The starting design is a 117-residue nanobody modelled against transcriptional coactivator p15 (PC4) from an unclassified Candidatus Fermentibacteria organism. All structures and effects on binding described here come from prediction, not from experiment.

Target sequence: MDKTILEIEKGEDLIRVLLKEFKGRQYVDARIFYMSETGEWMPTRKGLSMSPEIAGQVAGGIAKALEELGEAPAPARKSARKAPAGEAPDY

Starting nanobody: DVQLVESGGGVVQPGGSLRLSCVASGYTVSNLIMGWYRQAPGKEREKVAHIFYSGGTVYADSAKGRFTISRDESKNTVYLQMNSLRPEDTAAYYCRANERGANTGYWGQGTLVTVSS

Predicted complex (target, then binder):
């Protein structure tokens, strides 16, 4: 049974990220879904079915691309100010 | 359970207007993708419009510029305002709701619209 992890509107369609299981193995599927004429959300061929290892690499690549655009994944903002001489209780 | 009850259908002359209502129970309409579908005699059911969680709307080509889907969260109701009606708009009109992440959904029982002189 598929588990919907994320659902985002994209124009007339949806983007979904799903956890899928097949024969005891889990896969990550990121895919565009469309609304059929009968009102059902159906998968398109536009998507990626990934092992967890590949999905992790793709997620890292997306994060790096966003950093180049001046974006950062929320809430992963790092503030790294250190006081070299004094104690700086900061986090 | 989600229950959907349509109302507002009737007989109207070409060029006229009607406003359909769909009252939902069991779920808040802002947590559903709500839509309107229609089925003319002898034809397959077709999408007219739907409204996303964000309030974003999608219309079939036949409805663009004439019909408007909207919702009122305080009344848990979705509307279809139909203007410039034509005989080709004669059909039973059905409300539909899809839950977040679900492929399938719920149907109302329909309300009849007849556009005739």
């Amino acid at each position: 049974m598929d588990k919907t992890i994320l659902e985002i509107e994209k124009g007339e369609d949806l983007i979904r990220v799903l956890l899928k299981e097949f024969k005891g193995r889990q896969y990550v599927d990121a895919r565009i879904f469309y609304m059929s004429e009968t009102g059902e959300w159906m998968p398109t061929r536009k998507g990626l079915s990934m092992s967890p290892e590949i999905a992790g690499q793709v997620a890292g690549g997306i994060a790096k691309a966003l950093e180049e655009l001046g974006e950062a994944p929320a809430p992963a903002r790092k503030s790294a100010r250190k006081a070299p001489a004094g104690e700086a209780p900061d986090y | 359970d989600v229950q959907l009850v349509e109302s507002g259908g009737g007989v109207v002359q070409p060029g006229g207007s009607l406003r359909l209502s769909c009252v939902a129970s069991g779920y808040t309409v802002s947590n559903l993708i709500m839509g309107w579908y229609r089925q003319a005699p002898g034809k397959e059911r077709e999408k007219v419009a739907h409204i996303f969680y964000s309030g974003g709307t999608v219309y079939a080509d036949s409805a663009k510029g004439r019909f408007t889907i909207s919702r009122d969260e305080s009344k848990n109701t979705v509307y279809l305002q139909m203007n410039s009606l034509r005989p080709e708009d004669t059909a039973a009109y059905y409300c539909r709701a899809n839950e977040r992440g679900a492929n399938t959904g719920y149907w109302g029982q329909g309300t009849l619209v007849t556009v005739s002189s």

Each chain is numbered sequentially, without an antibody numbering scheme. The nanobody sits mainly on the target's strands. Its Ile33 (CDR1) and Phe52 (CDR2) lie against target Leu14 and Trp41, while its Tyr53 and Ser54 hydrogen-bond to Glu7 and Glu9, respectively. CDR3 reaches target Thr4, Glu7, Arg16 and Gly39 through Trp41. Each round alters the parent, the best design so far.

## Round 1: S54A and N103S

This pair is predicted to impair binding. In the parent, Ser54 hydrogen-bonds to target Glu9, and CDR3's Asn103 bonds to Arg16 and pairs backbones with Trp41. Losing a hydroxyl or shortening the amide could each matter, but the variant has no reliable pose to examine.

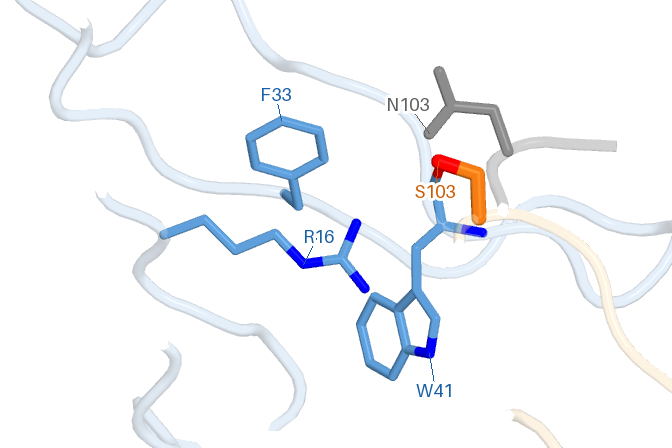
N103S beside target Arg16, Phe33 and Trp41, with the old side chain gray, the new one orange and target residues blue. Here and below, any dashes link polar atoms that lie close in one sampled model; only those that persist from model to model count as bonds in the text.

## Round 2: V29K and A102R

Predicted binding is essentially unchanged, and the parent stays. In CDR1, Lys29 only grazes target Glu87 and Ala88, where valine had no steady partner. Arg102 keeps alanine's backbone hydrogen bond to Arg16, an interaction needing no particular side chain. The binder's Tyr53 loses its bond to Glu7.

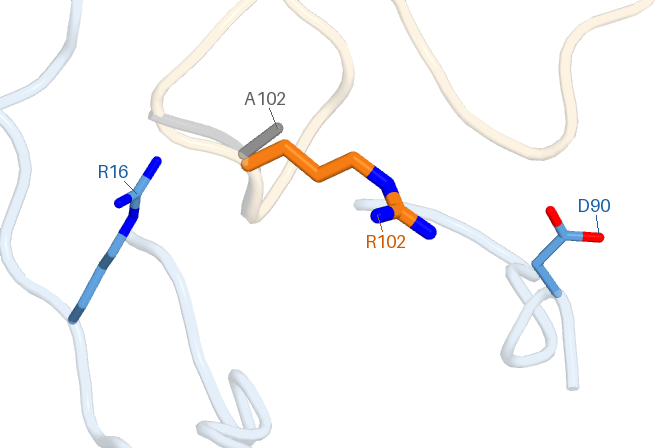
A102R near target Arg16 and Asp90, with the old binder overlaid on the new pose.

## Round 3: R100Y and G101H

The variant is a poorer predicted binder. In CDR3, Arg100 only brushed target Glu7, but Gly101 bonded through its backbone to Thr4 and Glu7. Histidine may crowd that close approach, though no dependable pose emerges and either substitution could be responsible.

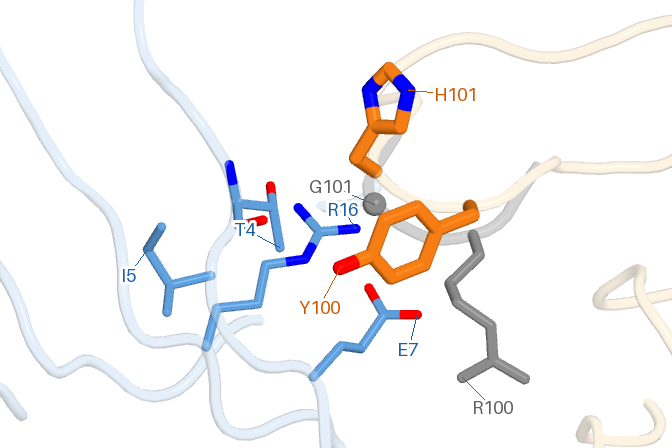
R100Y and G101H overlaid on the parent's pose, near target Thr4, Ile5, Glu7 and Arg16.

## Round 4: F52V and R96T

Together these are predicted to diminish binding sharply. Phe52 rested against target Glu9, Glu12, Leu14 and Trp41, while CDR3's Arg96 bonded to the Gly39 backbone. Both replacements are shorter and may fall short of those partners. The model cannot place the variant with confidence.

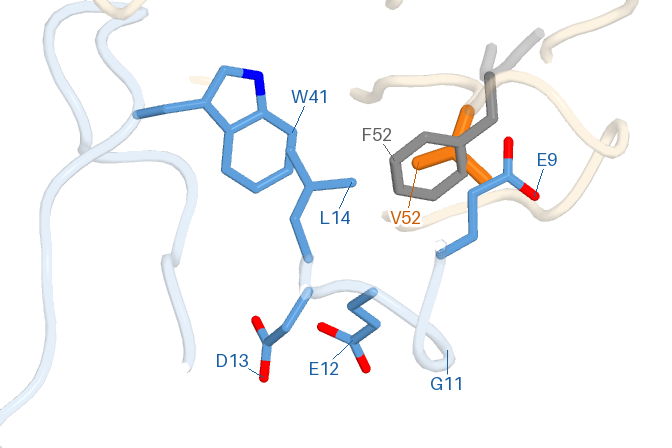
F52V among target Glu9, Glu12, Leu14 and Trp41.

## Round 5: F52E

On its own, this substitution is predicted to be severely damaging. It replaces a ring lying on target Leu14 and Trp41 with a carboxylate close to Glu9 and Glu12. No credible pose remains, plausibly because of lost hydrophobic packing, compounded by charge repulsion.

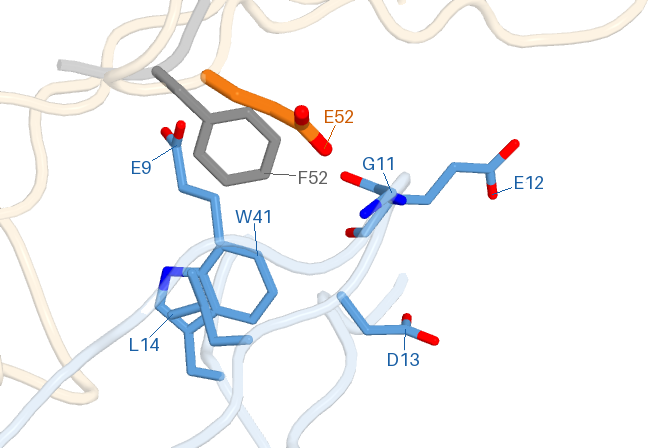
F52E with target Glu9, Glu12, Leu14 and Trp41.

## Round 6: N31T

N31T is predicted to be tolerated, without displacing the parent. Neither asparagine nor threonine at this CDR1 position touches the target consistently, so there is little to gain or lose.

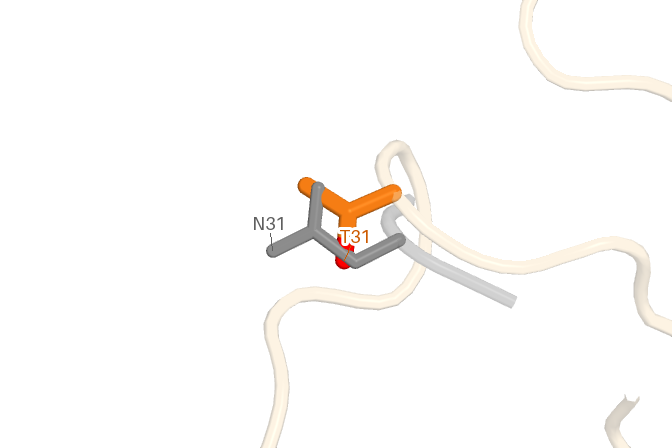
N31T, with no target residue near enough to draw.

## Round 7: S54I and G101A

Predicted binding is reduced, and the pose becomes uncertain. Isoleucine lacks the hydroxyl that Ser54 offered target Glu9, while alanine adds a methyl where Gly101 approached Thr4 and Glu7. Either could account for the decline.

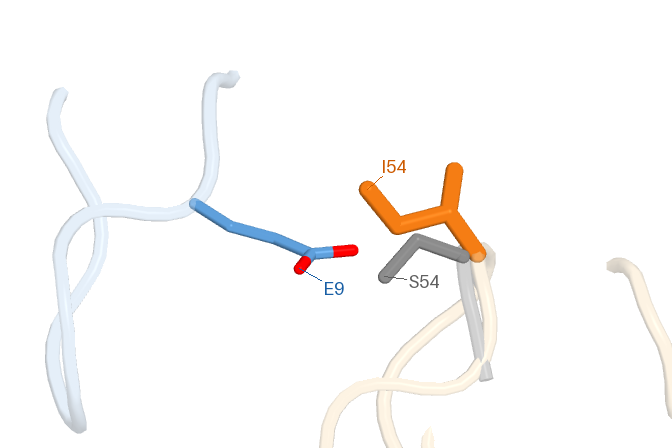
S54I near target Glu9, overlaid on the parent's pose.

## Round 8: A102V

Predicted binding holds about level, and the parent is kept. Val102 loses alanine's backbone bond to target Arg16 and only skims Arg16 and Trp41. With arginine also accommodated here, this position appears permissive.

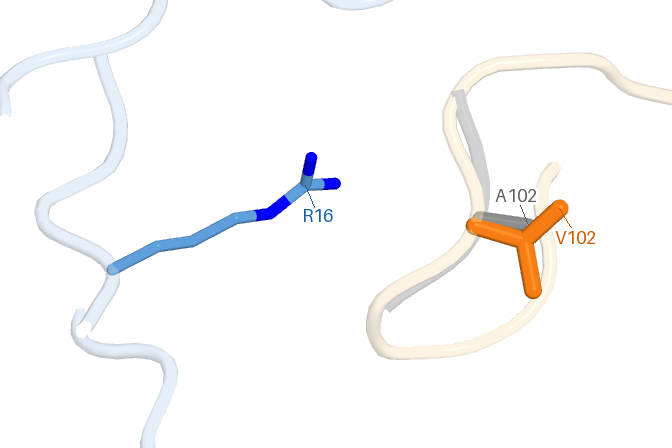
A102V beside target Arg16.

## Round 9: F52R and G101S

The result is a much poorer predicted binder, with no trustworthy pose. Arginine might seem suited to target Glu9 and Glu12, but it gives up the ring that covered Leu14 and Trp41. Serine simultaneously replaces the closely approaching Gly101, so the effects cannot be separated.

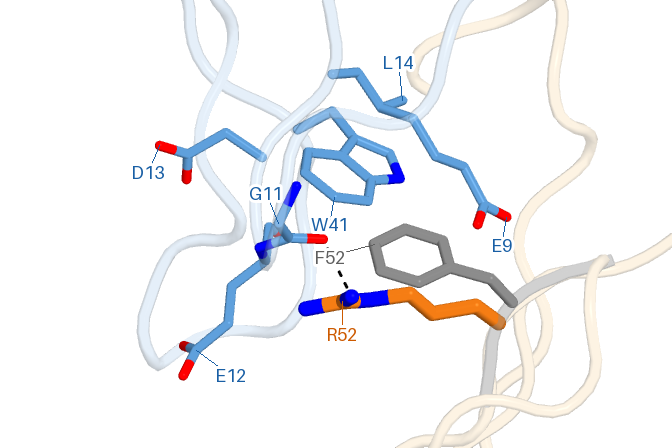
F52R amid target Glu9, Glu12, Leu14 and Trp41.

## Round 10: I33W

This substitution is predicted to be tolerated but brings no advance. Trp33 keeps isoleucine's contact with target Trp41 and trades Leu14 for Met35. Framework Tyr37 and Lys47 gain bonds to target Ser36 and Glu37, respectively, while the binder's His50 and Asn103 lose packing on Met35 and Trp41. The gains and losses seem to cancel.

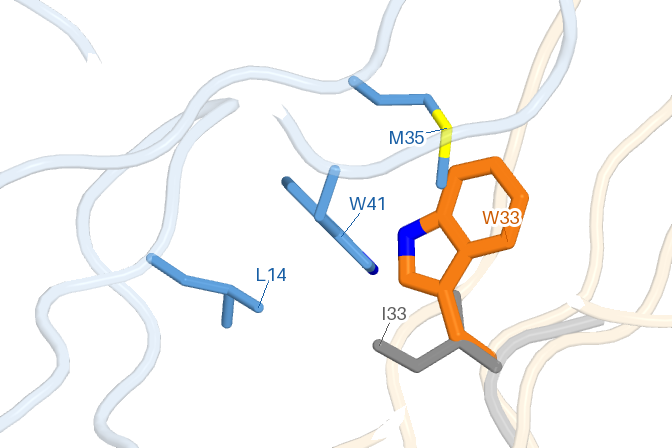
I33W against target Leu14, Met35 and Trp41.

## Round 11: N98Y and R100F

These CDR3 substitutions are predicted to boost binding greatly, and the variant becomes the parent. Tyr98 preserves asparagine's bond to the target's Gly39 backbone and its contact with Trp41, adding packing on Met35 and Gly39. Where Arg100 hardly met Glu7, Phe100 nestles between target Thr4 through Glu7 and the loop from Lys78 to Ala80.

The pose shifts, costing Arg96 its packing on Gly39 and Gly101 its bond to Thr4. The surface buried by the rings probably outweighs those losses, although neither substitution is tested alone.

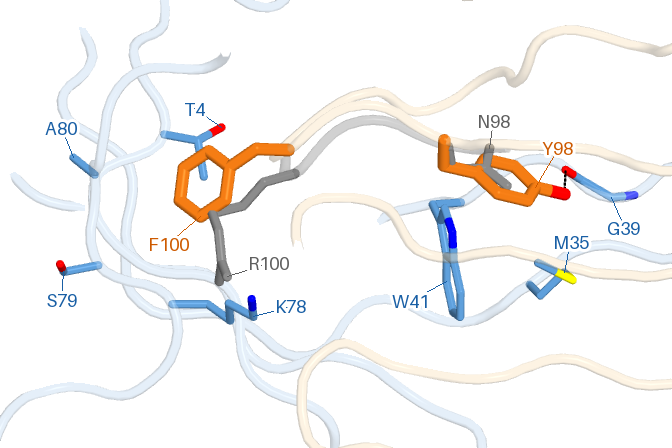
N98Y and R100F with target Thr4, Met35, Gly39, Trp41 and Lys78 to Ala80, the old binder overlaid on the new pose.

## Round 12: Y53T and V58Y

This CDR2 pair is predicted to impair binding. Tyr53 lay against target Glu7 and hydrogen-bonded to it, whereas Thr53 merely brushes Arg77. Tyr58 touches Glu12 as valine did, and His50 leaves Met35. Losing the Glu7 interaction is a plausible cause, though it is not isolated.

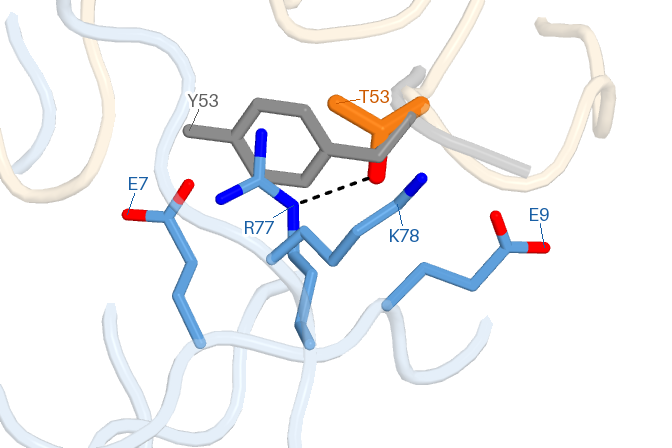
Y53T near target Glu7, Glu9, Arg77 and Lys78.

## Round 13: G101S

Predicted binding is strongly reduced. Ser101 retains glycine's backbone bond to target Glu7 and adds a hydrogen bond and packing with Thr4, while Tyr53 gains contact with Arg77. These contacts do not explain the loss. The loop may need glycine's small size or conformational freedom, which would also fit the histidine and alanine variants.

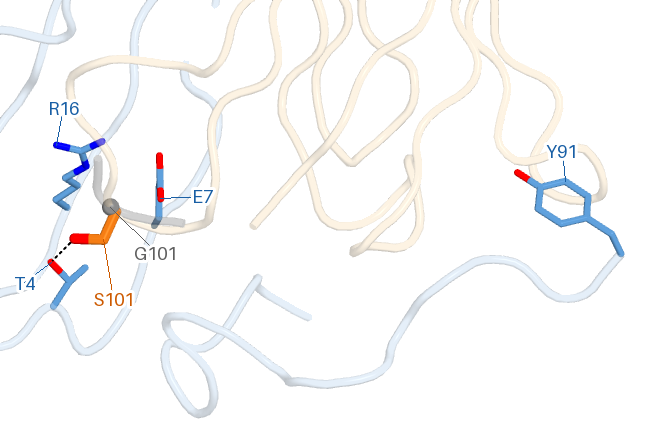
G101S with target Thr4, Glu7, Arg16 and Tyr91.

## Round 14: G26Y and Y27H

The pair leaves predicted binding about unchanged and is not carried forward. In CDR1, Tyr26 grazes target Glu87 and Ala88, where glycine had no steady contact. His27 rests on those residues, whereas tyrosine only skimmed Ala83, and His50 loses Met35. Touching this possibly mobile target tail seems to offer little.

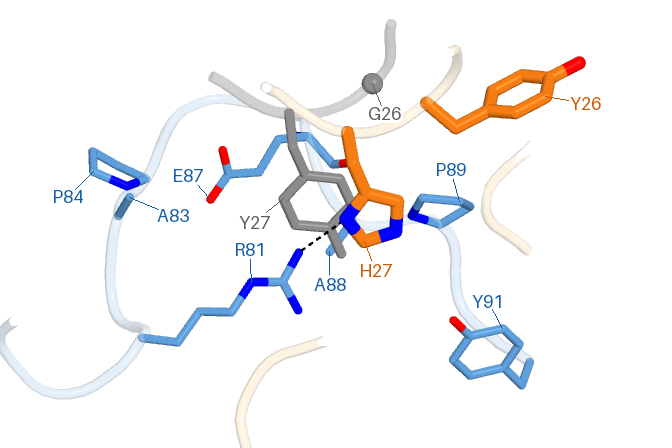
G26Y and Y27H near target Ala83, Glu87 and Ala88.

## Round 15: I33V and S54P

This combination is predicted to be highly damaging and yields no convincing pose. Valine trims the side chain that met target Leu14 and Trp41. Proline removes the hydroxyl available to Glu9 and constrains the CDR2 backbone. Their separate contributions are unknown.

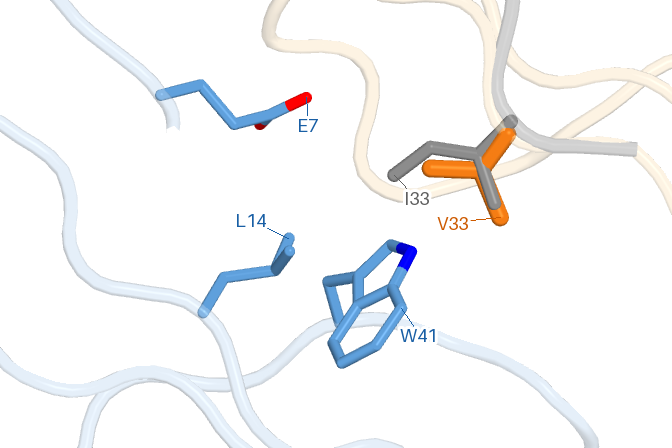
I33V near target Glu7, Leu14 and Trp41, overlaid on the parent's pose.

## Round 16: Y98R and F100Y

The variant is a far poorer predicted binder, and its placement is unresolved. Arginine puts a charge where Tyr98 covered target Met35, Gly39 and Trp41. Tyrosine adds a hydroxyl to the Phe100 ring, which was enclosed by Thr4 through Glu7 and Lys78 through Ala80. Either may suit its surroundings badly.

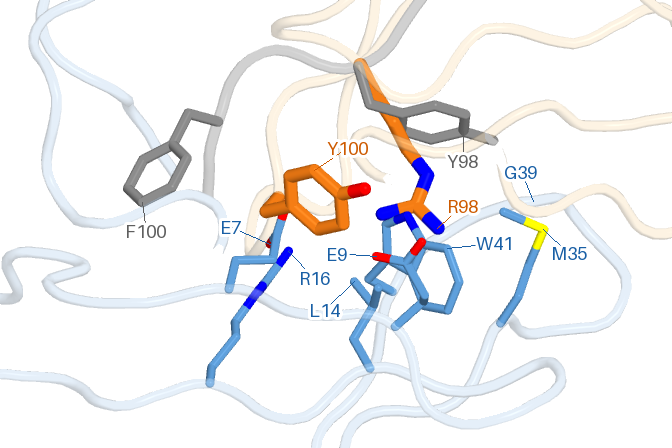
Y98R and F100Y overlaid on the parent's pose, with target Glu7, Met35, Gly39 and Trp41.

## Round 17: I33H and T104S

These substitutions are predicted to diminish binding. His33 abandons isoleucine's packing on target Leu14 and Trp41 and bonds to Glu7, which Tyr53 no longer engages. CDR3's Ser104 bonds to Glu40, where threonine packed. Arg96 gains a salt bridge with Glu40, and His50 loses Met35. The new polar contacts apparently do not repay the lost packing.

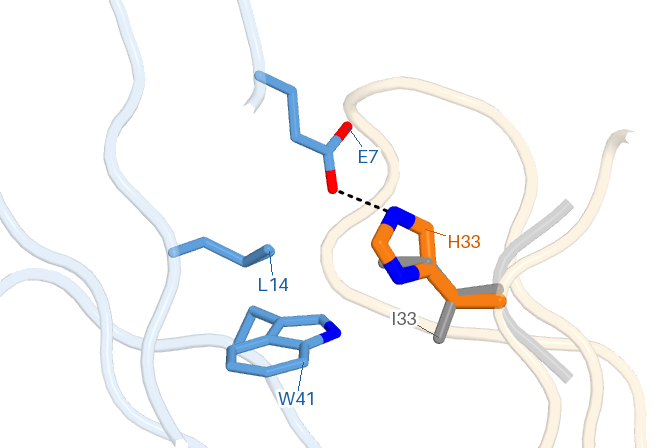
I33H with target Glu7, Leu14 and Trp41.

## Round 18: F52Y

F52Y is predicted to improve binding and is retained. Tyr52 keeps phenylalanine's packing on target Glu9 and Trp41, exchanges Leu14 for Glu12 and hydrogen-bonds to the Glu12 backbone. Neighboring Tyr53 gains packing and a backbone bond with Glu9. Unlike valine, glutamate or arginine, tyrosine preserves the ring, and its hydroxyl probably anchors it at the patch's polar rim.

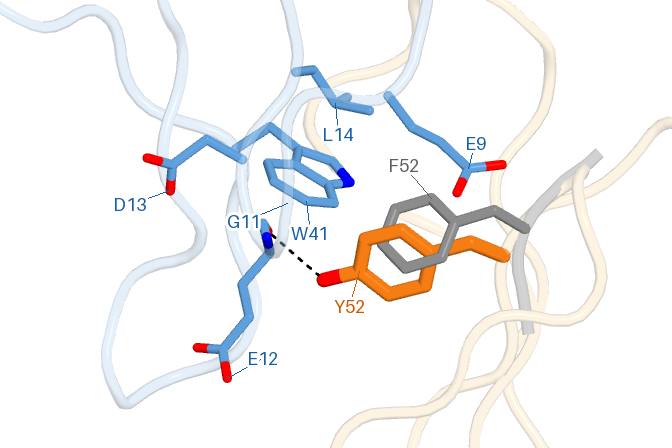
F52Y among target Glu9, Glu12, Leu14 and Trp41.

## The final design

The best design carries F52Y, N98Y and R100F. It is a much better predicted binder than the start, and its interface is modelled with moderate confidence.

Final nanobody: DVQLVESGGGVVQPGGSLRLSCVASGYTVSNLIMGWYRQAPGKEREKVAHIYYSGGTVYADSAKGRFTISRDESKNTVYLQMNSLRPEDTAAYYCRAYEFGANTGYWGQGTLVTVSS

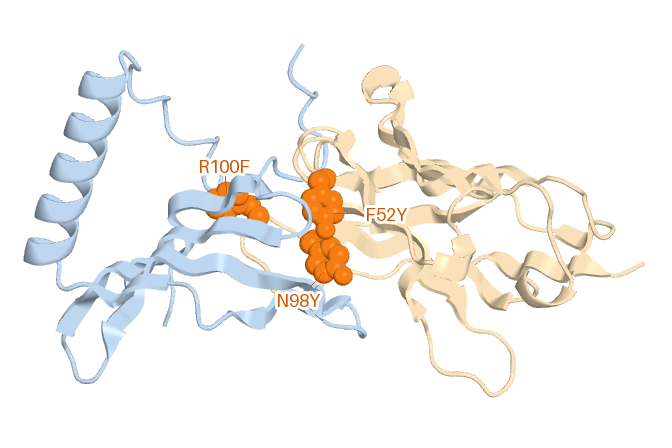
The final complex, with the target pale blue, the binder pale orange and side chains differing from the start as orange spheres.

## What the target wants

The predictions favor aromatic rings at three binder positions: Tyr52 between target Trp41 and the Glu12 backbone, Tyr98 over Met35 and Trp41, and Phe100 between the Thr4 to Glu7 strand and the Ser79 and Ala80 loop. The evidence for the last two is joint. A sizeable hydrophobic side chain at 33 appears to suit the surface around Trp41, and glycine is preferred at 101.

Around these, the models support keeping Tyr53 and Ser54 for target Glu7 and Glu9, Arg96 for Gly39, and Asn103 for Arg16 and Trp41, although each was changed only in a pair. Positions 26, 27, 29, 31 and 102 accept the substitutions tried without predicted benefit.

The predictions argue against removing the ring at 52, enlarging 101, or trading hydrophobic packing for extra hydrogen bonds. Here, polar groups seem most useful when they supplement a well-seated ring.